# Tuning an antibody Fv against a Euzebya acetyltransferase

The target is the ribosomal-protein-S18p-alanine acetyltransferase of Euzebya, or possibly one domain of it. The site combines a face of beta strands with neighbouring loops and helical residues, and it exposes aromatic, aliphatic and charged side chains. All structures and binding outcomes here come from computational prediction, and none has been measured in the laboratory.

Target sequence: MTAVTVRPMVPDHLPEVLAIEQAVQPQPWTEGLFLAELAEPTRAYRVALDPSGTVLGFGGILVAVDEMHVTTLATSADHLRRGIASHLMVELMDEALARGATAATLEVRTENHAAQRLYARFGFAPVGVRPGYYAATGEDALIMWAHDIDGADAARRLDGLRVASATARTATLEGAR

Starting Fv: VH: QVQLVQSGAEVKKPGASVKVSCKASGYIFFFNEMSWVRQAPGQGLEWMGVIRFRGNPKYAQKLQGRVTMTTDTSTSTAYMELRSLRSDDTAVYYCARLRGEDSEVWGQGTTVTVSS VL: DIQMTQSPSSLSASVGDRVTITCRASEDIDYYLSWYQQKPGKAPKLLIYAASKLGTGVPSRFSGSGSGTDFTLTISSLQPEDFATYYCQQQRKESTFGQGTKLEIK

This is the structural model for those sequences.
Amino acid sequence: MTAVTVRPMVPDHLPEVLAIEQAVQPQPWTEGLFLAELAEPTRAYRVALDPSGTVLGFGGILVAVDEMHVTTLATSADHLRRGIASHLMVELMDEALARGATAATLEVRTENHAAQRLYARFGFAPVGVRPGYYAATGEDALIMWAHDIDGADAARRLDGLRVASATARTATLEGAR
Amino acid sequence: QVQLVQSGAEVKKPGASVKVSCKASGYIFFFNEMSWVRQAPGQGLEWMGVIRFRGNPKYAQKLQGRVTMTTDTSTSTAYMELRSLRSDDTAVYYCARLRGEDSEVWGQGTTVTVSS
Amino acid sequence: DIQMTQSPSSLSASVGDRVTITCRASEDIDYYLSWYQQKPGKAPKLLIYAASKLGTGVPSRFSGSGSGTDFTLTISSLQPEDFATYYCQQQRKESTFGQGTKLEIK
Repeated sequence: MTAVTVRPMVPDHLPEVLAIEQAVQPQPWTEGLFLAELAEPTRAYRVALDPSGTVLGFGGILVAVDEMHVTTLATSADHLRRGIASHLMVELMDEALARGATAATLEVRTENHAAQRLYARFGFAPVGVRPGYYAATGEDALIMWAHDIDGADAARRLDGLRVASATARTATLEGAR
Repeated sequence: QVQLVQSGAEVKKPGASVKVSCKASGYIFFFNEMSWVRQAPGQGLEWMGVIRFRGNPKYAQKLQGRVTMTTDTSTSTAYMELRSLRSDDTAVYYCARLRGEDSEVWGQGTTVTVSS
Repeated sequence: DIQMTQSPSSLSASVGDRVTITCRASEDIDYYLSWYQQKPGKAPKLLIYAASKLGTGVPSRFSGSGSGTDFTLTISSLQPEDFATYYCQQQRKESTFGQGTKLEIK
């Protein structure tokens, strides 16, 4: 049974963040890049923690004017539950809205159907493909956008996801593998 | 709003090189890609290639070996250099954010004239 | 490379006419197609994205349809400001443009 808490990312998290990044990302970011991102006022980064303070996943956004870009989202391979990514996304979407975003965009591997389904639940839809986007693996990216994220329909969707995220945490603990 | 502002017009002789800059403002350049498109007088749009932040560029096959696309994230500026210029490289050169959705942005264009 | 073929290459029409421009891809590009309008001396302007979605501020007389290899741009009632050149662009593999369709006043 593990409660998940989402907190702002700080440099003390980076050893565990980098371990996850290197394990799951085709082109891992460096420590220097994470530090530069944490220093930028247009960015917001979050970690998902268990009660002992272990990093289960992380994510981040950039907000410029009225557009949010999901810069990264990753979960530990040892904790392959979609509930962690949903917790992070709810918090990141809330932050983007607080900063005045009205639309959101991201890139995701064309073969990562689980992530695509997650983003679709948050209102993202595909608009294009970028061949060979991930240079290390030669994999293609799907470009996705969510529009009118500050509208009433989007607010209802996000509230439902917030409730479902809390319920999924409880259900995951009860239905442990 | 995101704006793309390009460097000014250039006149070059055959065999020279040209480097066009494209400065982004209202900035989301870091995780976006920048495409370059040219248009010769009276002709259609020709995609030249794309550069991604921290990624390798991809170029149109026709231009392989003659074009280099780079970025400078500290100044939010993308560059396109075309070498060994020929008269049929006379065109308007555009930078553009082409992400397949309704917020696509184009620079104002840079006229490059190649004449002896 | 995916080849994009537009038809017709030029078209004469009158204000009020319904105009249809087609674009064929050399291979399946799903819905990853955009339509652009370009007036002389201006950068292209997005009209339609994802085959059928209207760009911001684009009049509703413009519509797009199709999927796979065959796509259509329709202008339901031509206005004086619609005389321009129109391009399709695929975004499924790299990026390529159609050769353009010049729409002229009759």

Residues are numbered sequentially along each chain, not by an antibody numbering scheme. Each trial mutates the parent sequence, meaning the best design so far, and is compared with it.

## Trial 1: heavy-chain G100Y

Heavy-chain Gly100, in CDR-H3, only grazes target Val127 and Arg130. G100Y adds a large aromatic side chain where there is none.

The result is a predicted loss of binding, and the parent sequence stays. The variant has no reliable modelled pose, so its contacts cannot be read. Tyrosine may not fit here, or the loop may need the backbone freedom of glycine.

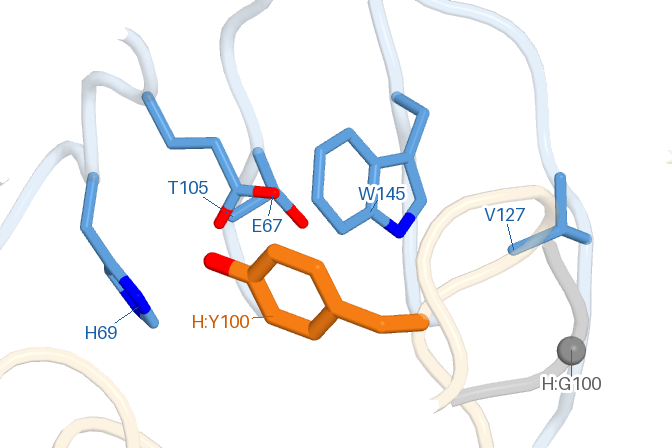
Heavy-chain G100Y laid onto the parent's pose near target Glu67, His69, Thr105, Val127 and Trp145, with the old side chain in gray, the new one in orange and target residues in blue. These views use one predicted model apiece and draw its polar contacts as dashes; the text goes by what most predictions agree on, which may be fewer bonds.

## Trial 2: heavy-chain G26Y

G26Y makes the same substitution in CDR-H1, where heavy-chain Gly26 lightly brushes target Ala64 and Val65.

Tyrosine is predicted to be tolerated, with essentially no change in binding, and is not kept. It makes only glancing contact with Ala64, while heavy-chain Ile28 loses its packing against target Leu62. This position probably lies at the rim, where a ring finds room but little to grip.

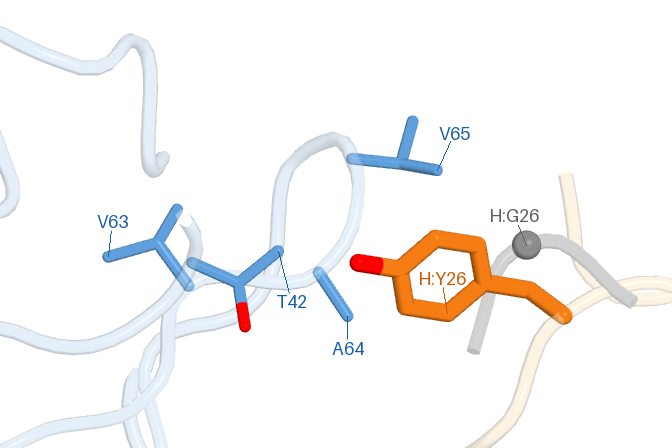
Heavy-chain G26Y beside target Thr42, Val63, Ala64 and Val65.

## Trial 3: heavy-chain F31D

Heavy-chain Phe31, also in CDR-H1, rests against target Trp29, His69 and Thr71. F31D exchanges its ring for a short acidic side chain.

This mutation is predicted to impair binding, so phenylalanine remains. No trustworthy pose emerges. Aspartate probably cannot cover the same surface, and it may bring an unwelcome negative charge close to target Glu37 and Glu107.

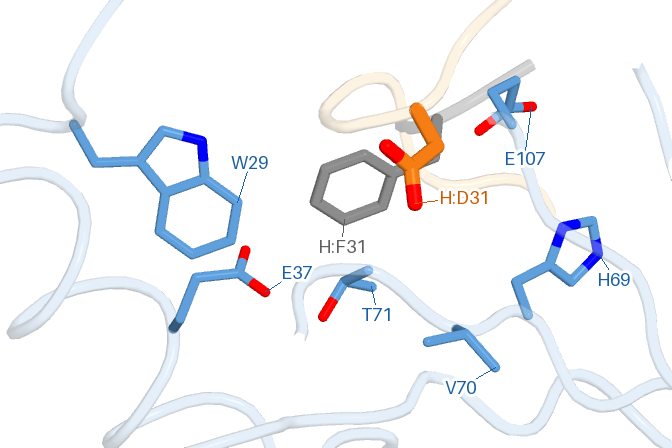
Heavy-chain F31D with target Trp29, Glu37, His69, Thr71 and Glu107.

## Trial 4: heavy-chain F31Y

F31Y adds a hydroxyl to the heavy-chain ring that lies against target Trp29, His69 and Thr71.

Tyrosine is predicted to strengthen binding, and F31Y enters the parent sequence. Tyr31 keeps those contacts, extends its packing to target Glu37 and Leu62, and hydrogen-bonds to Glu37. It also makes a backbone hydrogen bond with His69. Elsewhere, light-chain Glu94 meets target Pro131, and heavy-chain Glu101 slips off target Val127. The likely advantage is that the ring still fills its space while the hydroxyl finds an acceptor at the edge.

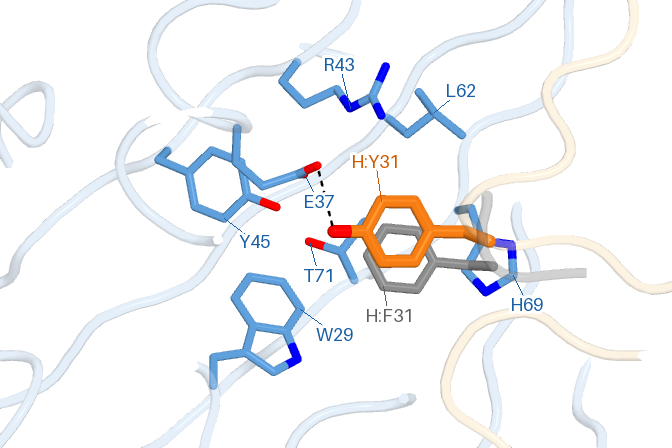
Heavy-chain F31Y among target Trp29, Glu37, Leu62, His69 and Thr71.

## Trial 5: heavy-chain Y31Q

Y31Q substitutes a flexible amide for heavy-chain Tyr31, which combines broad packing with hydrogen bonds to target Glu37 and His69.

Glutamine is predicted to weaken binding, and tyrosine is retained. Gln31 packs only against target Thr71 and makes neither hydrogen bond. Heavy-chain Arg99 also loses contact with target Ile143, as does light-chain Glu94 with target Pro131. Together, the variants at position 31 suggest that polarity helps when an aromatic ring carries it, but cannot replace the ring.

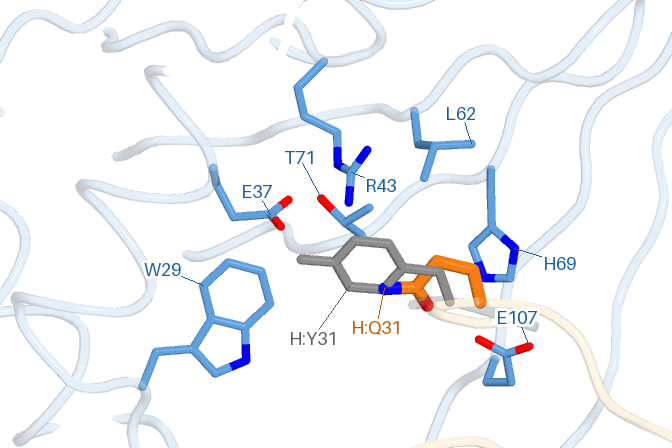
Heavy-chain Y31Q with target Trp29, Glu37, Leu62, His69 and Thr71.

## Trial 6: heavy-chain R97Q

In CDR-H3, heavy-chain Arg97 forms a salt bridge with target Glu67 and lies against target Trp145. R97Q shortens the side chain and removes its charge.

A large predicted loss follows, and the mutation is dropped. The variant cannot be placed on the target with confidence. Arginine plausibly suits this spot because it can both pair with a carboxylate and pack against an indole ring, a combination glutamine cannot match.

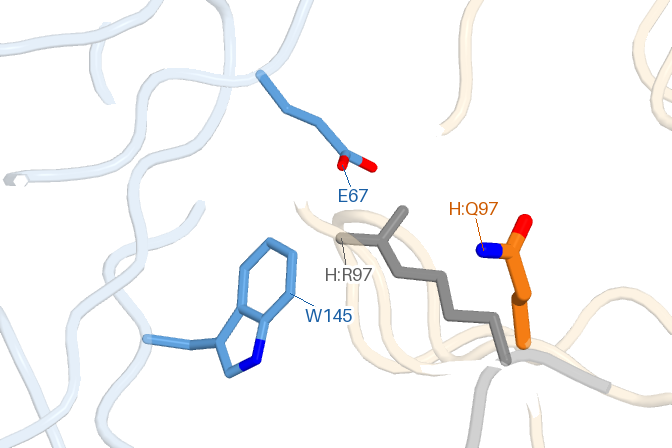
Heavy-chain R97Q near target Glu67 and Trp145.

## Trial 7: heavy-chain L98D

Heavy-chain Leu98 engages target Arg130 through a backbone hydrogen bond. L98D places a negative charge beside that arginine.

Aspartate is predicted to be damaging and is not carried forward. Asp98 does form a salt bridge with Arg130, but the backbone bond disappears. Neighbouring heavy-chain Arg99 gives up target Thr105 and Glu107 for a salt bridge with Glu67 and a backbone hydrogen bond with Trp145. Heavy-chain Glu101 regains target Val127, while heavy-chain Tyr31 stops packing against target Glu37. The new charge pair seems to come with a rearrangement that costs more than it returns.

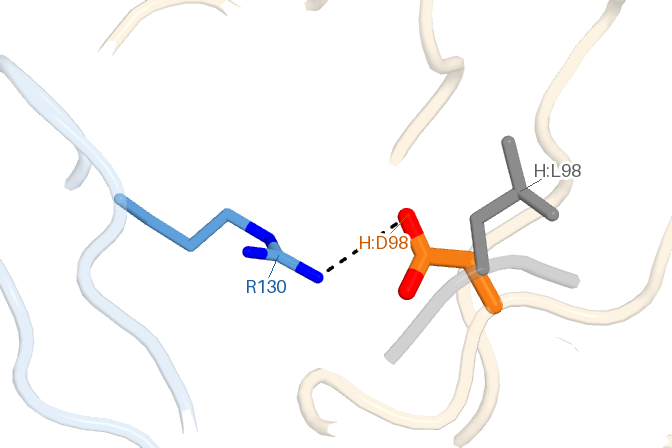
Heavy-chain L98D beside target Arg130.

## Trial 8: light-chain Y32F

Light-chain Tyr32, in CDR-L1, lies along the target strand formed by Pro126, Val127, Gly128 and Val129. Y32F removes its hydroxyl.

Predicted binding is about the same, so the parent sequence keeps tyrosine. Phe32 covers the same stretch, and heavy-chain Glu101 picks up contact with target Val127. On this largely nonpolar surface, the ring appears to do the work without help from the hydroxyl.

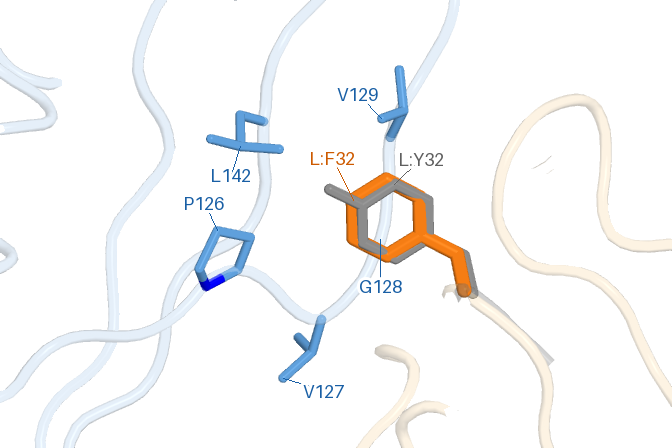
Light-chain Y32F against target Pro126, Val127, Gly128, Val129 and Leu142.

## Trial 9: heavy-chain E101A

Heavy-chain Glu101, in CDR-H3, leans on target Trp145 without forming a salt bridge to the target. E101A trims it to a methyl group.

The predicted gain is large, and E101A joins the parent sequence. Ala101 packs against both Trp145 and target Val127. That extra contact hardly explains the size of the gain, since it also appears in trial 8 without benefit. More likely, alanine avoids the cost of stripping water from an unpaired carboxylate next to a hydrophobic patch.

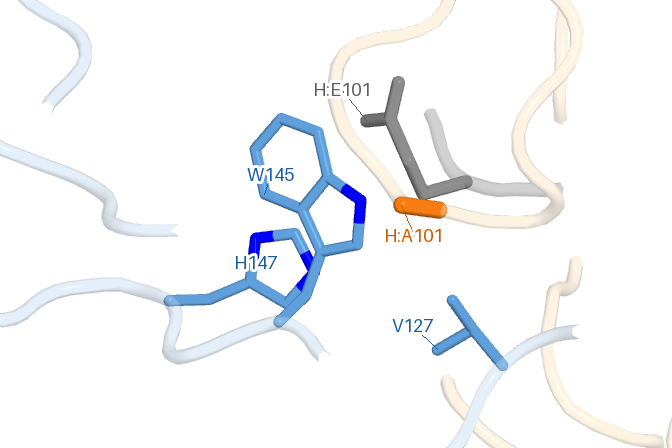
Heavy-chain E101A with target Val127, Trp145 and His147.

## Trial 10: light-chain E94W

Light-chain Glu94, in CDR-L3, touches target Pro131. E94W replaces the acid with a broad indole ring.

Tryptophan is predicted to improve binding and becomes part of the parent sequence. Trp94 packs against target Arg130 as well as Pro131 and hydrogen-bonds to the Pro131 backbone. Heavy-chain Arg52 also gains a hydrogen bond to the backbone of target Tyr133. Indole probably suits this loop because it offers a flat face for proline and arginine together with an NH donor.

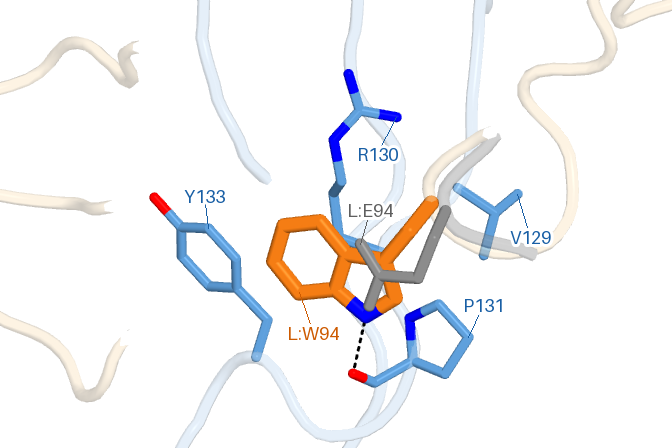
Light-chain E94W beside target Val129, Arg130, Pro131 and Tyr133.

## Trial 11: heavy-chain F30H

Heavy-chain Phe30, in CDR-H1, sits against the target's helical residues Leu33 and Glu37. F30H introduces a smaller, more polar ring.

Histidine brings a predicted loss, leaving the parent sequence unchanged. His30 no longer packs on the helix and just skims target Arg43. The contact with Leu33 and Glu37 probably depends on a larger, more hydrophobic face than imidazole provides.

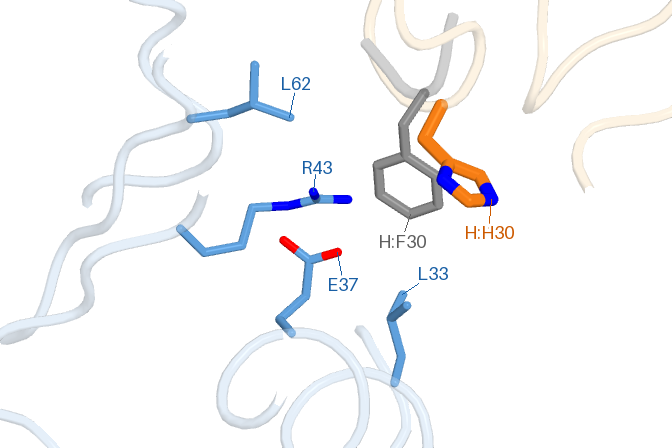
Heavy-chain F30H near target Leu33, Glu37, Arg43 and Leu62.

## Trial 12: heavy-chain G100Y

G100Y is now applied to a parent sequence carrying heavy-chain F31Y and E101A and light-chain E94W. Here heavy-chain Gly100 makes faint contact with target Val127 and Trp145.

The mutation is predicted to impair binding severely and is discarded. As in trial 1, there is no dependable pose. A loss in both backgrounds suggests a lasting constraint on space or loop shape, so light contact need not mean room to grow.

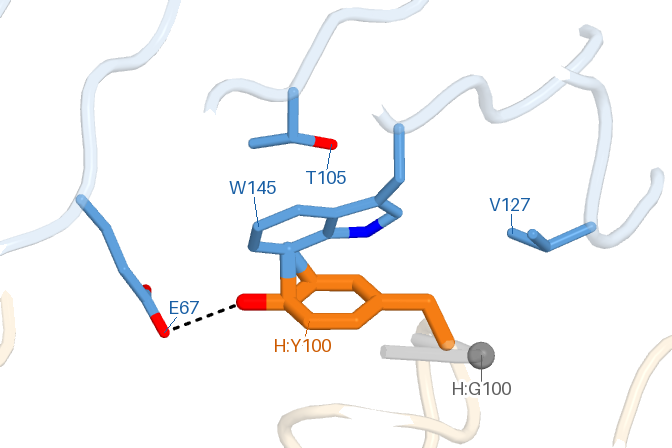
Heavy-chain G100Y with target Glu67, Thr105, Val127 and Trp145.

## Trial 13: heavy-chain E33D

Heavy-chain Glu33, in CDR-H1, both packs against target Arg130 and forms a salt bridge with it. E33D keeps the charge but removes a methylene group.

Aspartate is predicted to weaken binding sharply, so glutamate stays. The salt bridge survives, but the packing against Arg130 does not. Further away, heavy-chain Ile28 and Tyr31 lose target Thr42 and Trp29 respectively, and light-chain Tyr49 loses target His147. Reaching Arg130 with a shorter side chain may shift the whole Fv enough to loosen distant contacts.

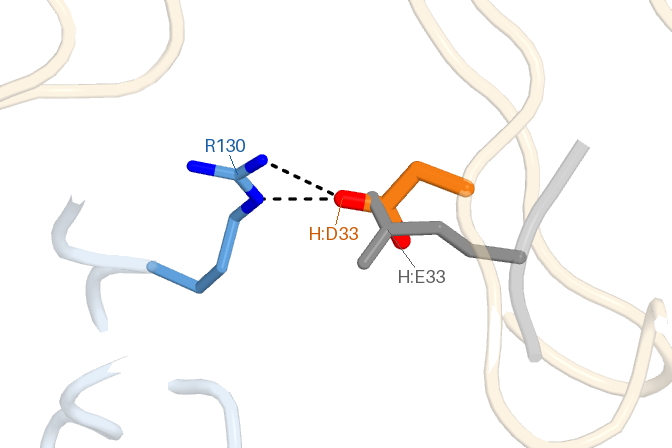
Heavy-chain E33D facing target Arg130.

## Trial 14: light-chain S95Y

Light-chain Ser95, in CDR-L3, has no consistent contact with the target. S95Y gives it a much longer, aromatic side chain.

This change is predicted to be damaging and is set aside. Tyr95 packs against target Arg130 and hydrogen-bonds to it, but heavy-chain Arg97 loses its packing on target Trp145. Arg130 already has several partners, so tyrosine may crowd the area and displace CDR-H3.

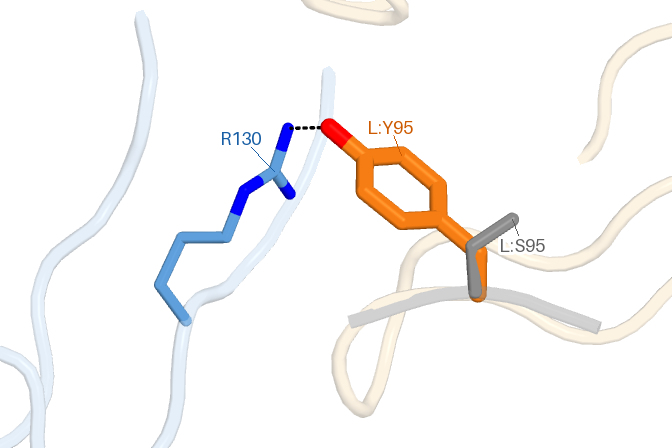
Light-chain S95Y near target Arg130.

## The resulting design

The best design carries heavy-chain F31Y and E101A and light-chain E94W. It is predicted to bind far more strongly than the starting Fv, and its interface is modelled with confidence.

Final Fv: VH: QVQLVQSGAEVKKPGASVKVSCKASGYIFFYNEMSWVRQAPGQGLEWMGVIRFRGNPKYAQKLQGRVTMTTDTSTSTAYMELRSLRSDDTAVYYCARLRGADSEVWGQGTTVTVSS VL: DIQMTQSPSSLSASVGDRVTITCRASEDIDYYLSWYQQKPGKAPKLLIYAASKLGTGVPSRFSGSGSGTDFTLTISSLQPEDFATYYCQQQRKWSTFGQGTKLEIK

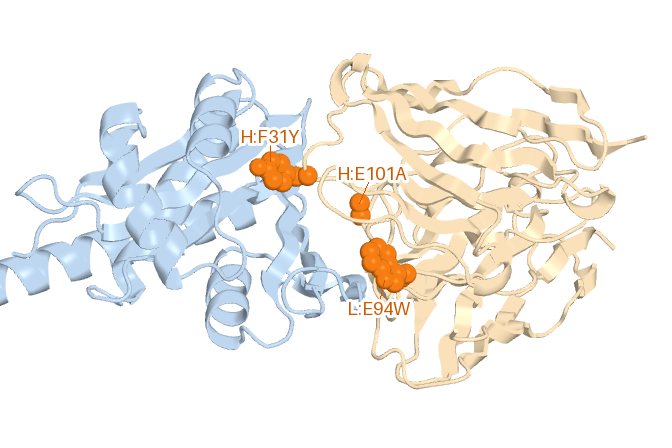
The whole final complex, with the target in pale blue, the binder in pale orange and the side chains that differ from the start as orange spheres.

## What this target wants from a binder

The predictions favor aromatic rings at several points. Heavy-chain position 31 does best with tyrosine, which covers target Trp29, Leu62, His69 and Thr71 and hydrogen-bonds to Glu37. Heavy-chain Phe30 suits target Leu33 and Glu37, and light-chain Trp94 suits target Arg130 and Pro131. Either tyrosine or phenylalanine serves at light-chain position 32, along the target strand from Pro126 to Val129.

They also favor charges with a partner and enough reach: heavy-chain Arg97 for target Glu67, and heavy-chain Glu33 for target Arg130. Heavy-chain Arg99 pairs with target Glu107 in the model, although no trial mutates it. Near target Val127 and Trp145, small uncharged residues are preferred, namely heavy-chain Gly100 and Ala101.

The predictions argue against losing the phenyl ring at heavy-chain position 30 or 31, neutralizing Arg97, shortening Glu33, or putting tyrosine at position 100. They also discourage heavy-chain Asp98 and light-chain Tyr95, whose new bonds to target Arg130 come with the loss of established contacts.